The target is a polyhydroxyalkanoic acid system protein from Planctomycetia, or possibly one domain of it: MMIRWGRCLCCLGEDGRMPEFKTEVAHELGRDQAVDRLKEFVDQVQNQFQGQLDAADGAWAGHVLDFSLEASGVSITGQLIVEETRARVAGKLPLMALPMRGMIERQIAQQLQTALG

The starting binder is a nanobody (VHH) of 122 residues: QVQLVESGGGLVQAGASLRLSCAASGSISSNYFNAMGWYRQAPGKQRELVAAISVDDGVTNYADSVKGRFTISRDRAKNMVYLQMNSLKPEDTAVYYCNFLSFYGFGISNSWGQGTQVTVSS

The two are predicted to dock like this:
Amino acid sequence: MMIRWGRCLCCLGEDGRMPEFKTEVAHELGRDQAVDRLKEFVDQVQNQFQGQLDAADGAWAGHVLDFSLEASGVSITGQLIVEETRARVAGKLPLMALPMRGMIERQIAQQLQTALG
Amino acid sequence: QVQLVESGGGLVQAGASLRLSCAASGSISSNYFNAMGWYRQAPGKQRELVAAISVDDGVTNYADSVKGRFTISRDRAKNMVYLQMNSLKPEDTAVYYCNFLSFYGFGISNSWGQGTQVTVSS
């Protein structure tokens, strides 16, 4: 199995059915300061919710965080991309969450604004 | 800590209708983002979403295979969700599971019922 390609052939059928979510917020910190703020925020979230998640993975590559959250059989994946004047999140939700996508996007935006403000 | 109890399953002929009910009880908060819905699992197949509804605003989502035949609805006062299943087909045969999904901050809570069997004979 080749990890770089990211998928087992037996699992390909389900990835195409997960709905997308996306949101963004403006900031005036510049990219490097915003990354520092968001690293602290992500650390705080991980510490605060450590016992409530079955798995929480995140890897920063410069100004991009790749994340994956799993709890109670639910998986949420995506990227947080930090830019000079904005931070953007895009990812995948379980189908069960699709009716709540708009509310979830607004909550994420609110949390990012708080962390960057 | 939400408990779910399904009812309304049974054996019916192709073309018939059934109505499934799911009662939710326990710690349900309007401060959370809550959805209820139905999954089904046929023998030898993966569990698949059938329909979901946002508890607060009633926005729905359906699997393509059931659009136009199944309708999900909720009764907020009774913490109930219903699945009206019309024009049933043999391929709808499965155990149907009620699901309650909540998001609170960055926490996720996911509760399942025990399942109710729906069998559609040709």

The site is largely hydrophobic. On the target, a stretch from Leu95 to Ile104 faces the binder's CDR1, CDR2, nearby framework and the start of CDR3. The rest of CDR3 reaches the target helix bearing Val45, Phe49 and Gln52, and the strands and turn from Leu69 to Ile76. Residues are numbered sequentially along each chain, not by an antibody scheme.

Nothing here is measured: all structures and effects on binding are computed. Each candidate carries one or more swaps in the binder and is compared with the parent, the best design so far.

Q: Is the candidate with p.Ser54Tyr and p.Gly107Ala predicted to be a stronger binder?

A: No, a much weaker one, and the parent stays. In the parent, CDR2 Ser54 rests against target Pro99, while CDR3 Gly107 only grazes target Phe49 and Gln52. The candidate cannot be placed reliably on the target, so its contacts are unknown. A tyrosine ring may be too large for the space beside Pro99, but the two swaps cannot be judged separately.

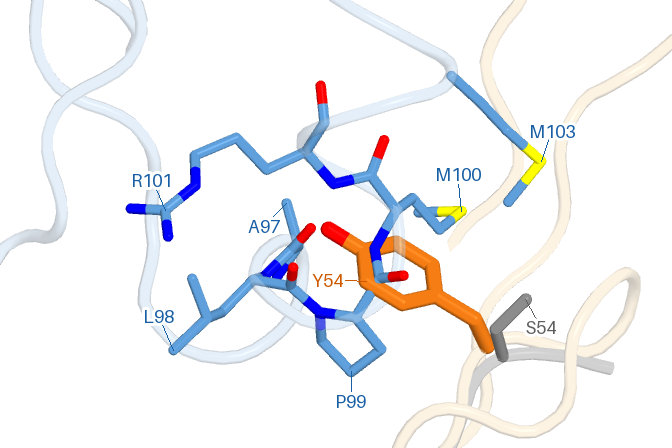
The p.Ser54Tyr swap, laid onto the parent's pose near target Pro99 and Met100, with the old side chain gray, the new one orange and target residues blue. In every panel, a dashed line is a polar contact in that particular model; the discussion ignores those that don't recur across predictions.

Q: Does p.Gly107Thr impair predicted binding?

A: No; it is left about the same, and the swap is not kept. Where glycine hardly reached the target, threonine forms a hydrogen bond to target Gln52. Binder Tyr104, however, loses its own bond to that residue. One polar contact replaces another, which may be why nothing is gained.

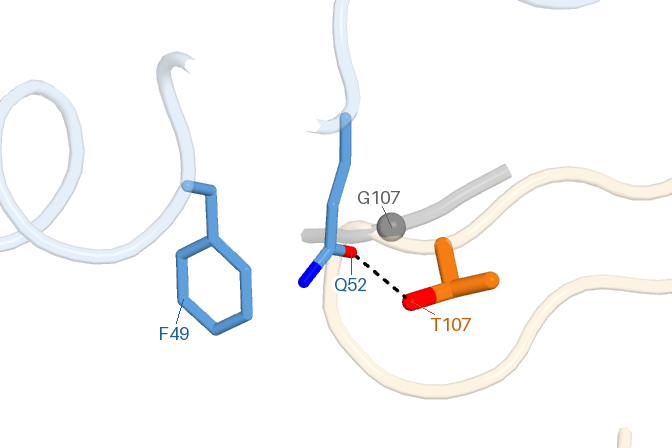
The p.Gly107Thr swap beside target Phe49 and Gln52.

Q: I only have budget for candidates expected to bind better. Does p.Ser54Thr with p.Asn61Phe qualify?

A: It doesn't; predicted binding drops sharply, and the parent stays. In CDR2, Thr54 keeps serine's contact with target Pro99 and adds Met100. Phe61 lies against target Leu98 and Pro99, as asparagine did. Binder Tyr104 loses its hydrogen bond to target Gln52, but these modest changes do not explain so large a fall.

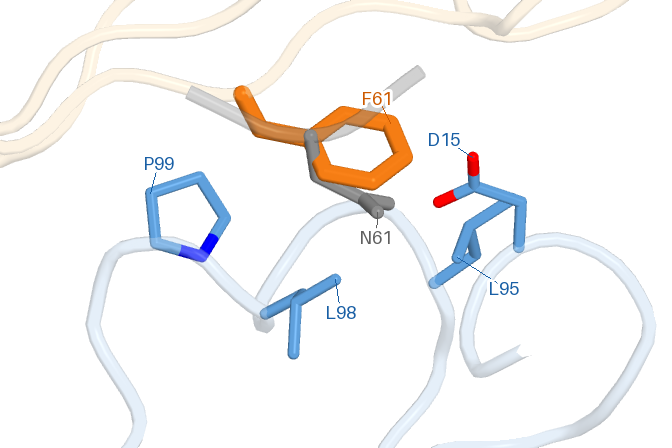
The p.Asn61Phe swap near target Leu95, Leu98 and Pro99.

Q: Good or bad for predicted binding: p.Ile53Met, p.Ser54Leu and p.Val59Trp together?

A: Very bad, and none is kept. All three CDR2 positions lie near target Pro99 in the parent, with Ser54 and Val59 against it and Ile53 at the fringe. No dependable complex emerges for the candidate. Leucine and tryptophan add considerable bulk around one small target residue, so crowding is a plausible cause.

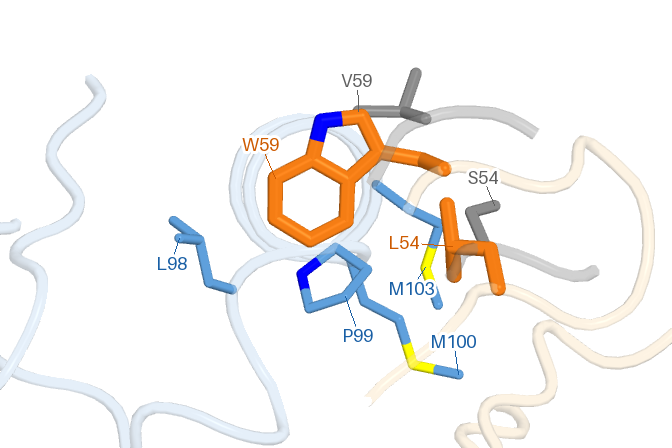
The p.Ser54Leu and p.Val59Trp swaps near target Leu98, Pro99, Met100 and Met103.

Q: Where does the candidate with p.Asp57Asn, p.Asn61Leu and p.Leu101Tyr stand against the parent in predicted binding?

A: Far behind, so the parent stays. CDR2 position 57 remains peripheral, and Leu61 adds target Leu95 to its contacts with Leu98 and Pro99. In CDR3, Tyr101 keeps leucine's partners, target Met96, Ala97 and Met100, and also reaches Val74.

Elsewhere, binder Phe33 leaves target Ile104, binder Ala52 leaves target Pro99, and the hydrogen bond from binder Tyr104 disappears. The larger side chains may gain their contacts by displacing the rest of the interface.

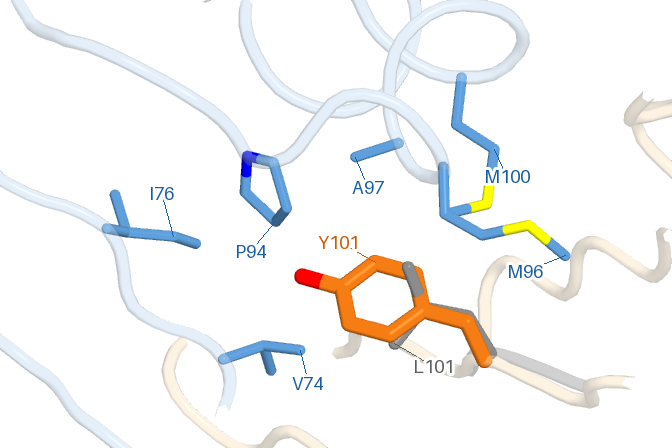
The p.Leu101Tyr swap among target Val74, Met96, Ala97 and Met100.

Q: True or false: p.Phe106Val strengthens modelled binding.

A: False; it is essentially unchanged, and the parent stays. CDR3 Phe106 touches target Phe41, Val45, Phe49 and Gln111. Valine keeps Val45 and Phe49, gives up the other two and picks up Leu69. This hydrophobic patch appears to accept a small aliphatic side chain as readily as an aromatic ring.

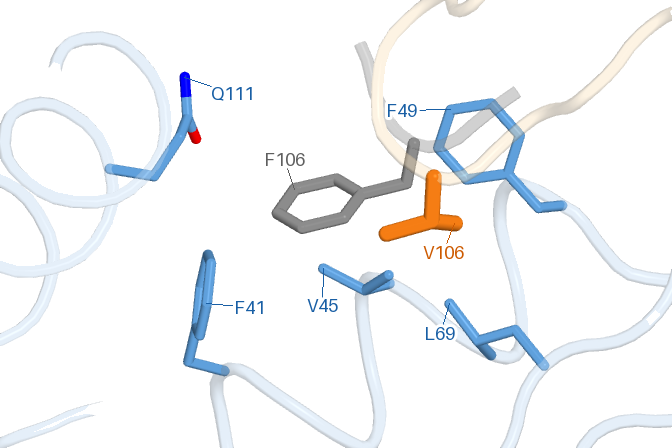
The p.Phe106Val swap among target Phe41, Val45, Phe49, Leu69 and Gln111.

Q: Is the candidate with p.Gly37Arg and p.Tyr104Trp expected to be a stronger binder?

A: No, a far weaker one, and both swaps are dropped. In the parent, CDR1 Gly37 just brushes target Met96, and CDR3 Tyr104 lies against target Gln52 and hydrogen-bonds to it. The candidate's placement is too uncertain to show contacts. Arginine puts a long, charged side chain near a hydrophobic methionine, and tryptophan lacks tyrosine's hydroxyl; either could contribute.

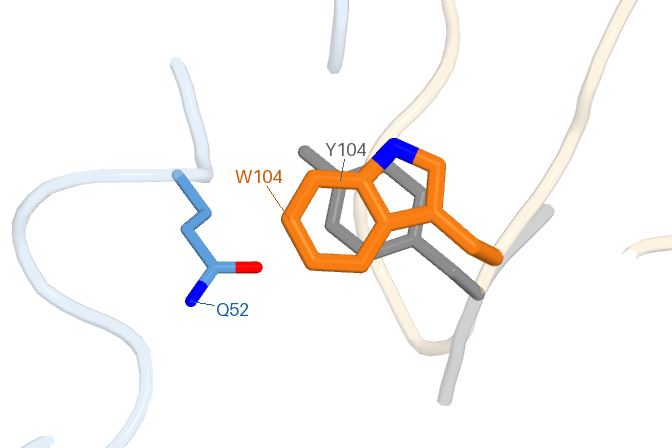
The p.Tyr104Trp swap beside target Gln52.

Q: Do p.Phe33Pro, p.Phe103Ile and p.Phe106Val together impair predicted binding?

A: No, they improve it, and this candidate becomes the parent. CDR1 Pro33 keeps phenylalanine's contacts with target Met103, Ile104 and Gln107, and adds Met100. CDR3 Ile103 holds target Ile76, Met100 and Ile104 but lets go of Ala97. Val106 again meets target Val45, Phe49 and Leu69.

Binder Ala35 and Leu101 gain contacts with target Met96 and Val74 respectively. Binder Asn61 leaves target Leu98, and the hydrogen bond to target Gln52 is lost, so that bond seems dispensable. Compact side chains may let the surfaces fit more closely. Since p.Phe106Val alone makes little difference, the gain probably involves one or both other swaps, or the combination.

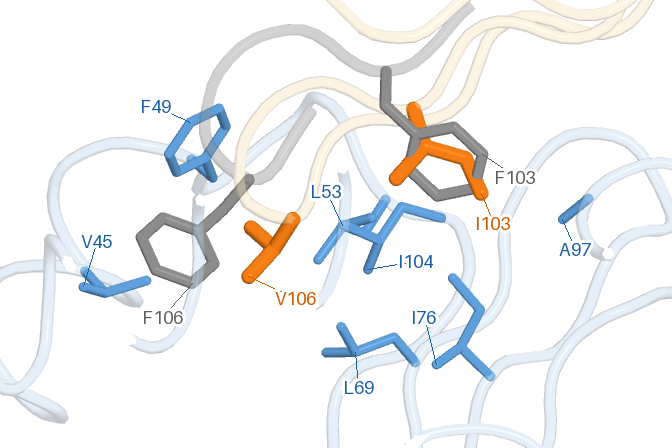
The p.Phe106Val and p.Phe103Ile swaps near target Val45, Phe49, Leu69, Ile76 and Ile104.

Q: If I can only pay for predicted improvements, does p.Asp57Thr qualify?

A: It doesn't; predicted binding is flat, and the swap is not kept. Aspartate and threonine at this CDR2 position both merely skim target Pro99 and Met103. With so little contact, removing the charge seems to matter little.

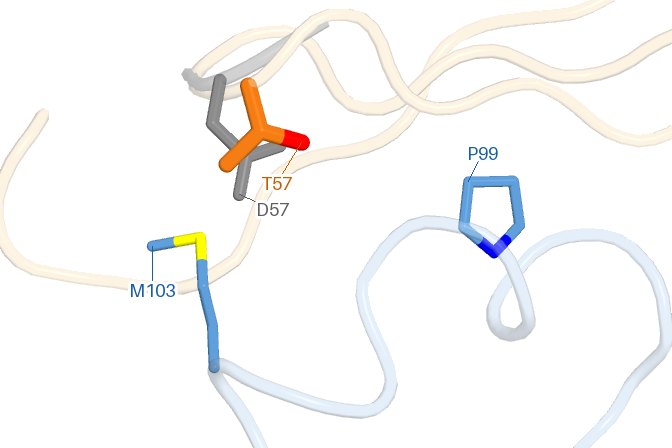
The p.Asp57Thr swap near target Pro99 and Met103.

Q: Good or bad for modelled binding: p.Gly107Leu?

A: Good, and it is carried into the new parent. Glycine scarcely touches target Phe49, whereas leucine settles against its ring. The gain comes despite binder Ala35 and Leu49 losing contact with target Met96, and binder Leu101 with target Val74. Threonine here, in the earlier parent, bonded to target Gln52 without benefit, which suggests that the useful feature is a nonpolar side chain long enough to cover Phe49.

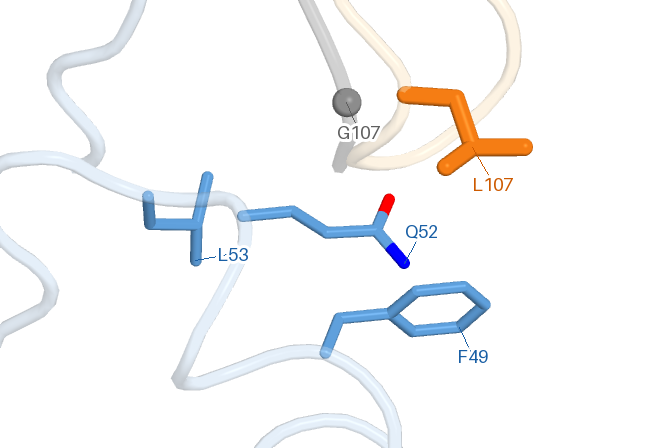
The p.Gly107Leu swap beside target Phe49, Gln52 and Leu53.

Q: Would you tell me where p.Pro33Ile with p.Leu101Phe and p.Ile108Val stands in predicted binding?

A: Far behind the parent, which stays. In the parent, Pro33 meets target Met100, Met103 and Ile104; Leu101 meets target Pro94, Met96, Ala97 and Met100; and CDR3 Ile108 meets target Ala71 and Val74. The candidate has no trustworthy bound arrangement. All three swaps are nonpolar, so shape is the likelier problem. As with the tyrosine candidate, a ring at 101 is suspect but not tested alone.

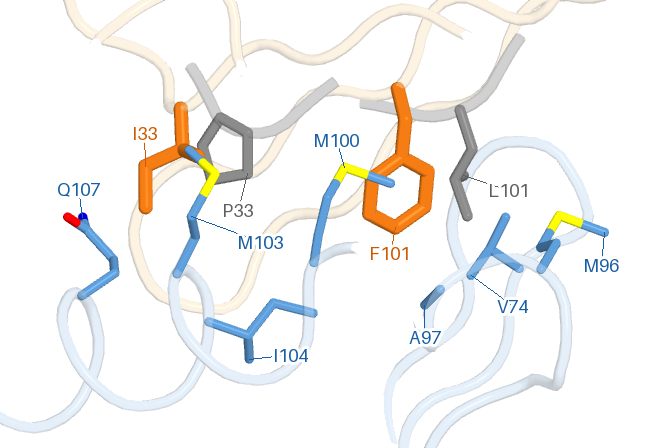
The p.Leu101Phe and p.Pro33Ile swaps near target Met96, Ala97, Met100, Met103 and Ile104.

Q: True or false: p.Gly105Ser with p.Asn110Gly strengthens predicted binding.

A: False; it gets much weaker, and neither swap is kept. In CDR3, Ser105 touches target Phe49, where glycine made no lasting contact. Gly110 gives up asparagine's hydrogen bond to the backbone of target Ser72, and its packing against Ser72 and Val74.

Binder Leu107 and Ile108 gain target Leu53 and Ile76 respectively, but binder Pro33 loses target Met100 and Ile104, and binder Ile103 loses target Ile76. Removing an anchor at 110 may let the loop shift, though replacing the flexible Gly105 could also reshape it.

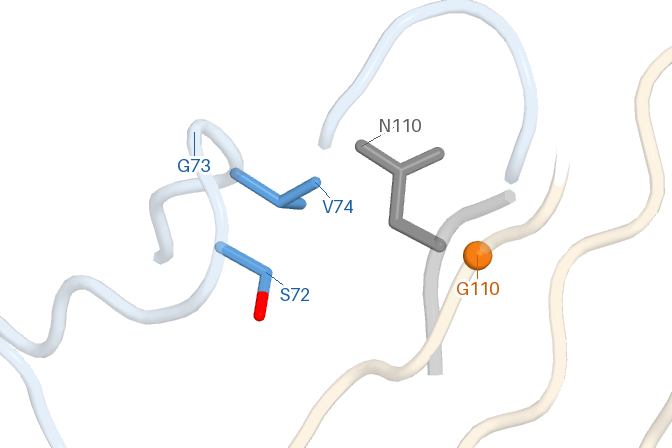
The p.Asn110Gly swap beside target Ser72, Gly73 and Val74.

Q: Is the p.Leu101His candidate computed to be a stronger binder?

A: No, a much weaker one, and the parent stays. Leucine nestles among target Pro94, Met96, Ala97 and Met100, and with histidine there is no reliable placement on the target. This time position 101 changes alone. A flat, polar ring probably suits this nonpolar setting poorly. The tyrosine and phenylalanine candidates are consistent with a preference for leucine's flexible, branched shape.

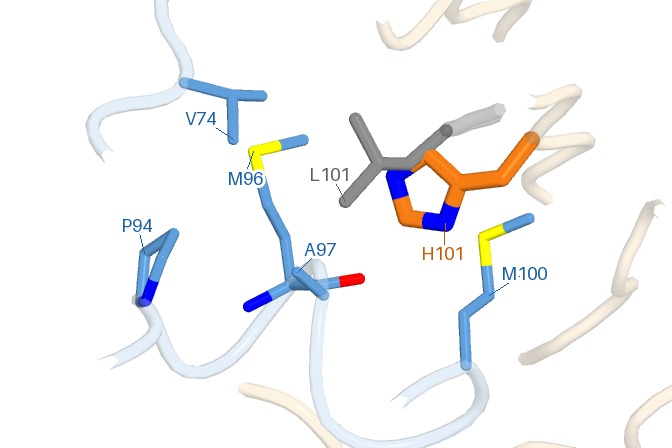
The p.Leu101His swap among target Val74, Pro94, Met96, Ala97 and Met100.

Q: Does p.Val106Pro impair modelled binding?

A: No; it is left intact, and valine stays. In this comparison valine touches target Val45, Phe49, Leu53 and Leu69, and proline keeps all but Leu69. Phenylalanine, valine and proline all reach Val45 and Phe49, which may be what matters most at this position.

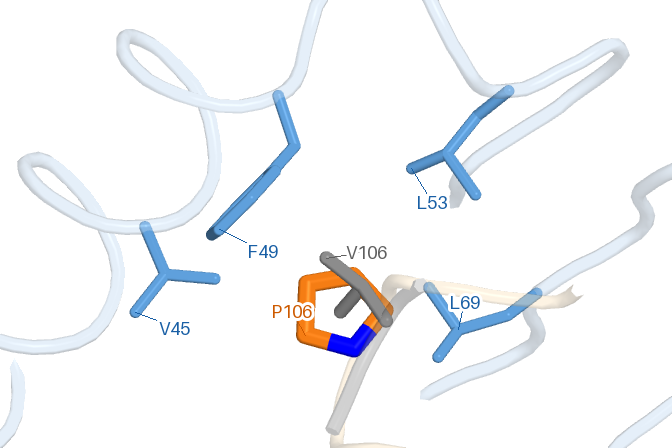
The p.Val106Pro swap among target Val45, Phe49, Leu53 and Leu69.

Q: My budget covers only expected gains in binding. Does p.Ala52Pro with p.Val59Leu qualify?

A: It qualifies; predicted binding goes up, and both swaps join the parent. In CDR2, Pro52 touches target Met96 and Pro99, as alanine did, and Leu59 takes over valine's contact with Pro99. In the framework, binder Leu49 regains target Met96 while binder Tyr39 loses it. The swapped positions keep the same partners, so the contacts leave the gain unexplained. Slightly larger nonpolar side chains may fill the space better, or proline may steady the backbone.

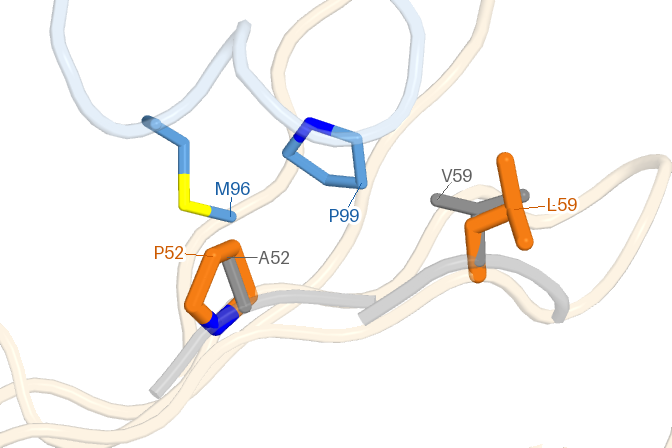
The p.Ala52Pro and p.Val59Leu swaps beside target Met96 and Pro99.

Q: Good or bad for predicted binding: p.Thr60Trp, p.Leu101Phe and p.Val106Phe together?

A: Very bad, and the parent stays. In the parent, CDR2 Thr60 hardly touches target Pro99, Leu101 meets target Met96, Ala97 and Met100, and Val106 meets target Val45, Phe49 and Leu69. The candidate yields no credible complex. Phenylalanine at 106 is tolerated in the starting binder, so suspicion falls more on the other two rings, particularly at 101, although no swap is isolated here.

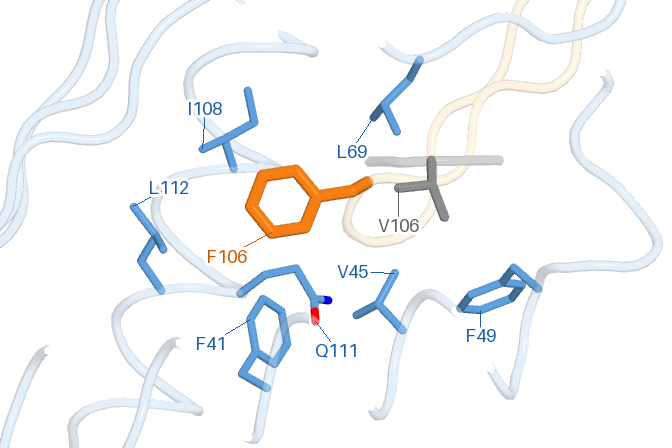
The p.Val106Phe swap among target Phe41, Val45, Phe49, Leu69 and Gln111.

Q: Which design comes out best?

A: The one carrying p.Phe33Pro, p.Ala52Pro, p.Val59Leu, p.Phe103Ile, p.Phe106Val and p.Gly107Leu. It is predicted to bind far better than the starting binder, and its interface is modelled with confidence.

Its sequence is: QVQLVESGGGLVQAGASLRLSCAASGSISSNYPNAMGWYRQAPGKQRELVAPISVDDGLTNYADSVKGRFTISRDRAKNMVYLQMNSLKPEDTAVYYCNFLSIYGVLISNSWGQGTQVTVSS

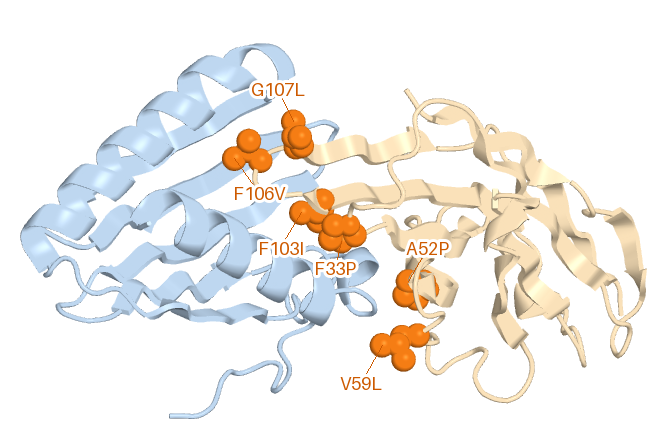
The whole final complex, with the target pale blue, the binder pale orange and the side chains that differ from the start as orange spheres.

Q: What does this target want from a binder?

A: The predictions favor compact, nonpolar side chains along the target stretch from Leu95 to Ile104. Binder Leu101 covers target Met96, Ala97 and Met100, with binder Pro33 and Ile103 sharing target Met100 and Ile104. Binder Pro52, Leu59 and the small Ser54 surround target Pro99, and framework Leu49 meets target Leu95 and Met96.

Further along CDR3, they favor leucine at 107 against target Phe49 and accept valine, proline or, in the starting binder, phenylalanine at 106. Binder Ile108 covers the target strands, and Asn110 seems worth keeping for its hydrogen bond to the backbone of target Ser72. A hydrogen bond to target Gln52 appears optional, as does the charge at binder position 57.

The predictions argue against histidine at 101 and, less directly, against other rings there. They also discourage large additions around CDR2 and arginine at 37, though those swaps appear only in combination with others.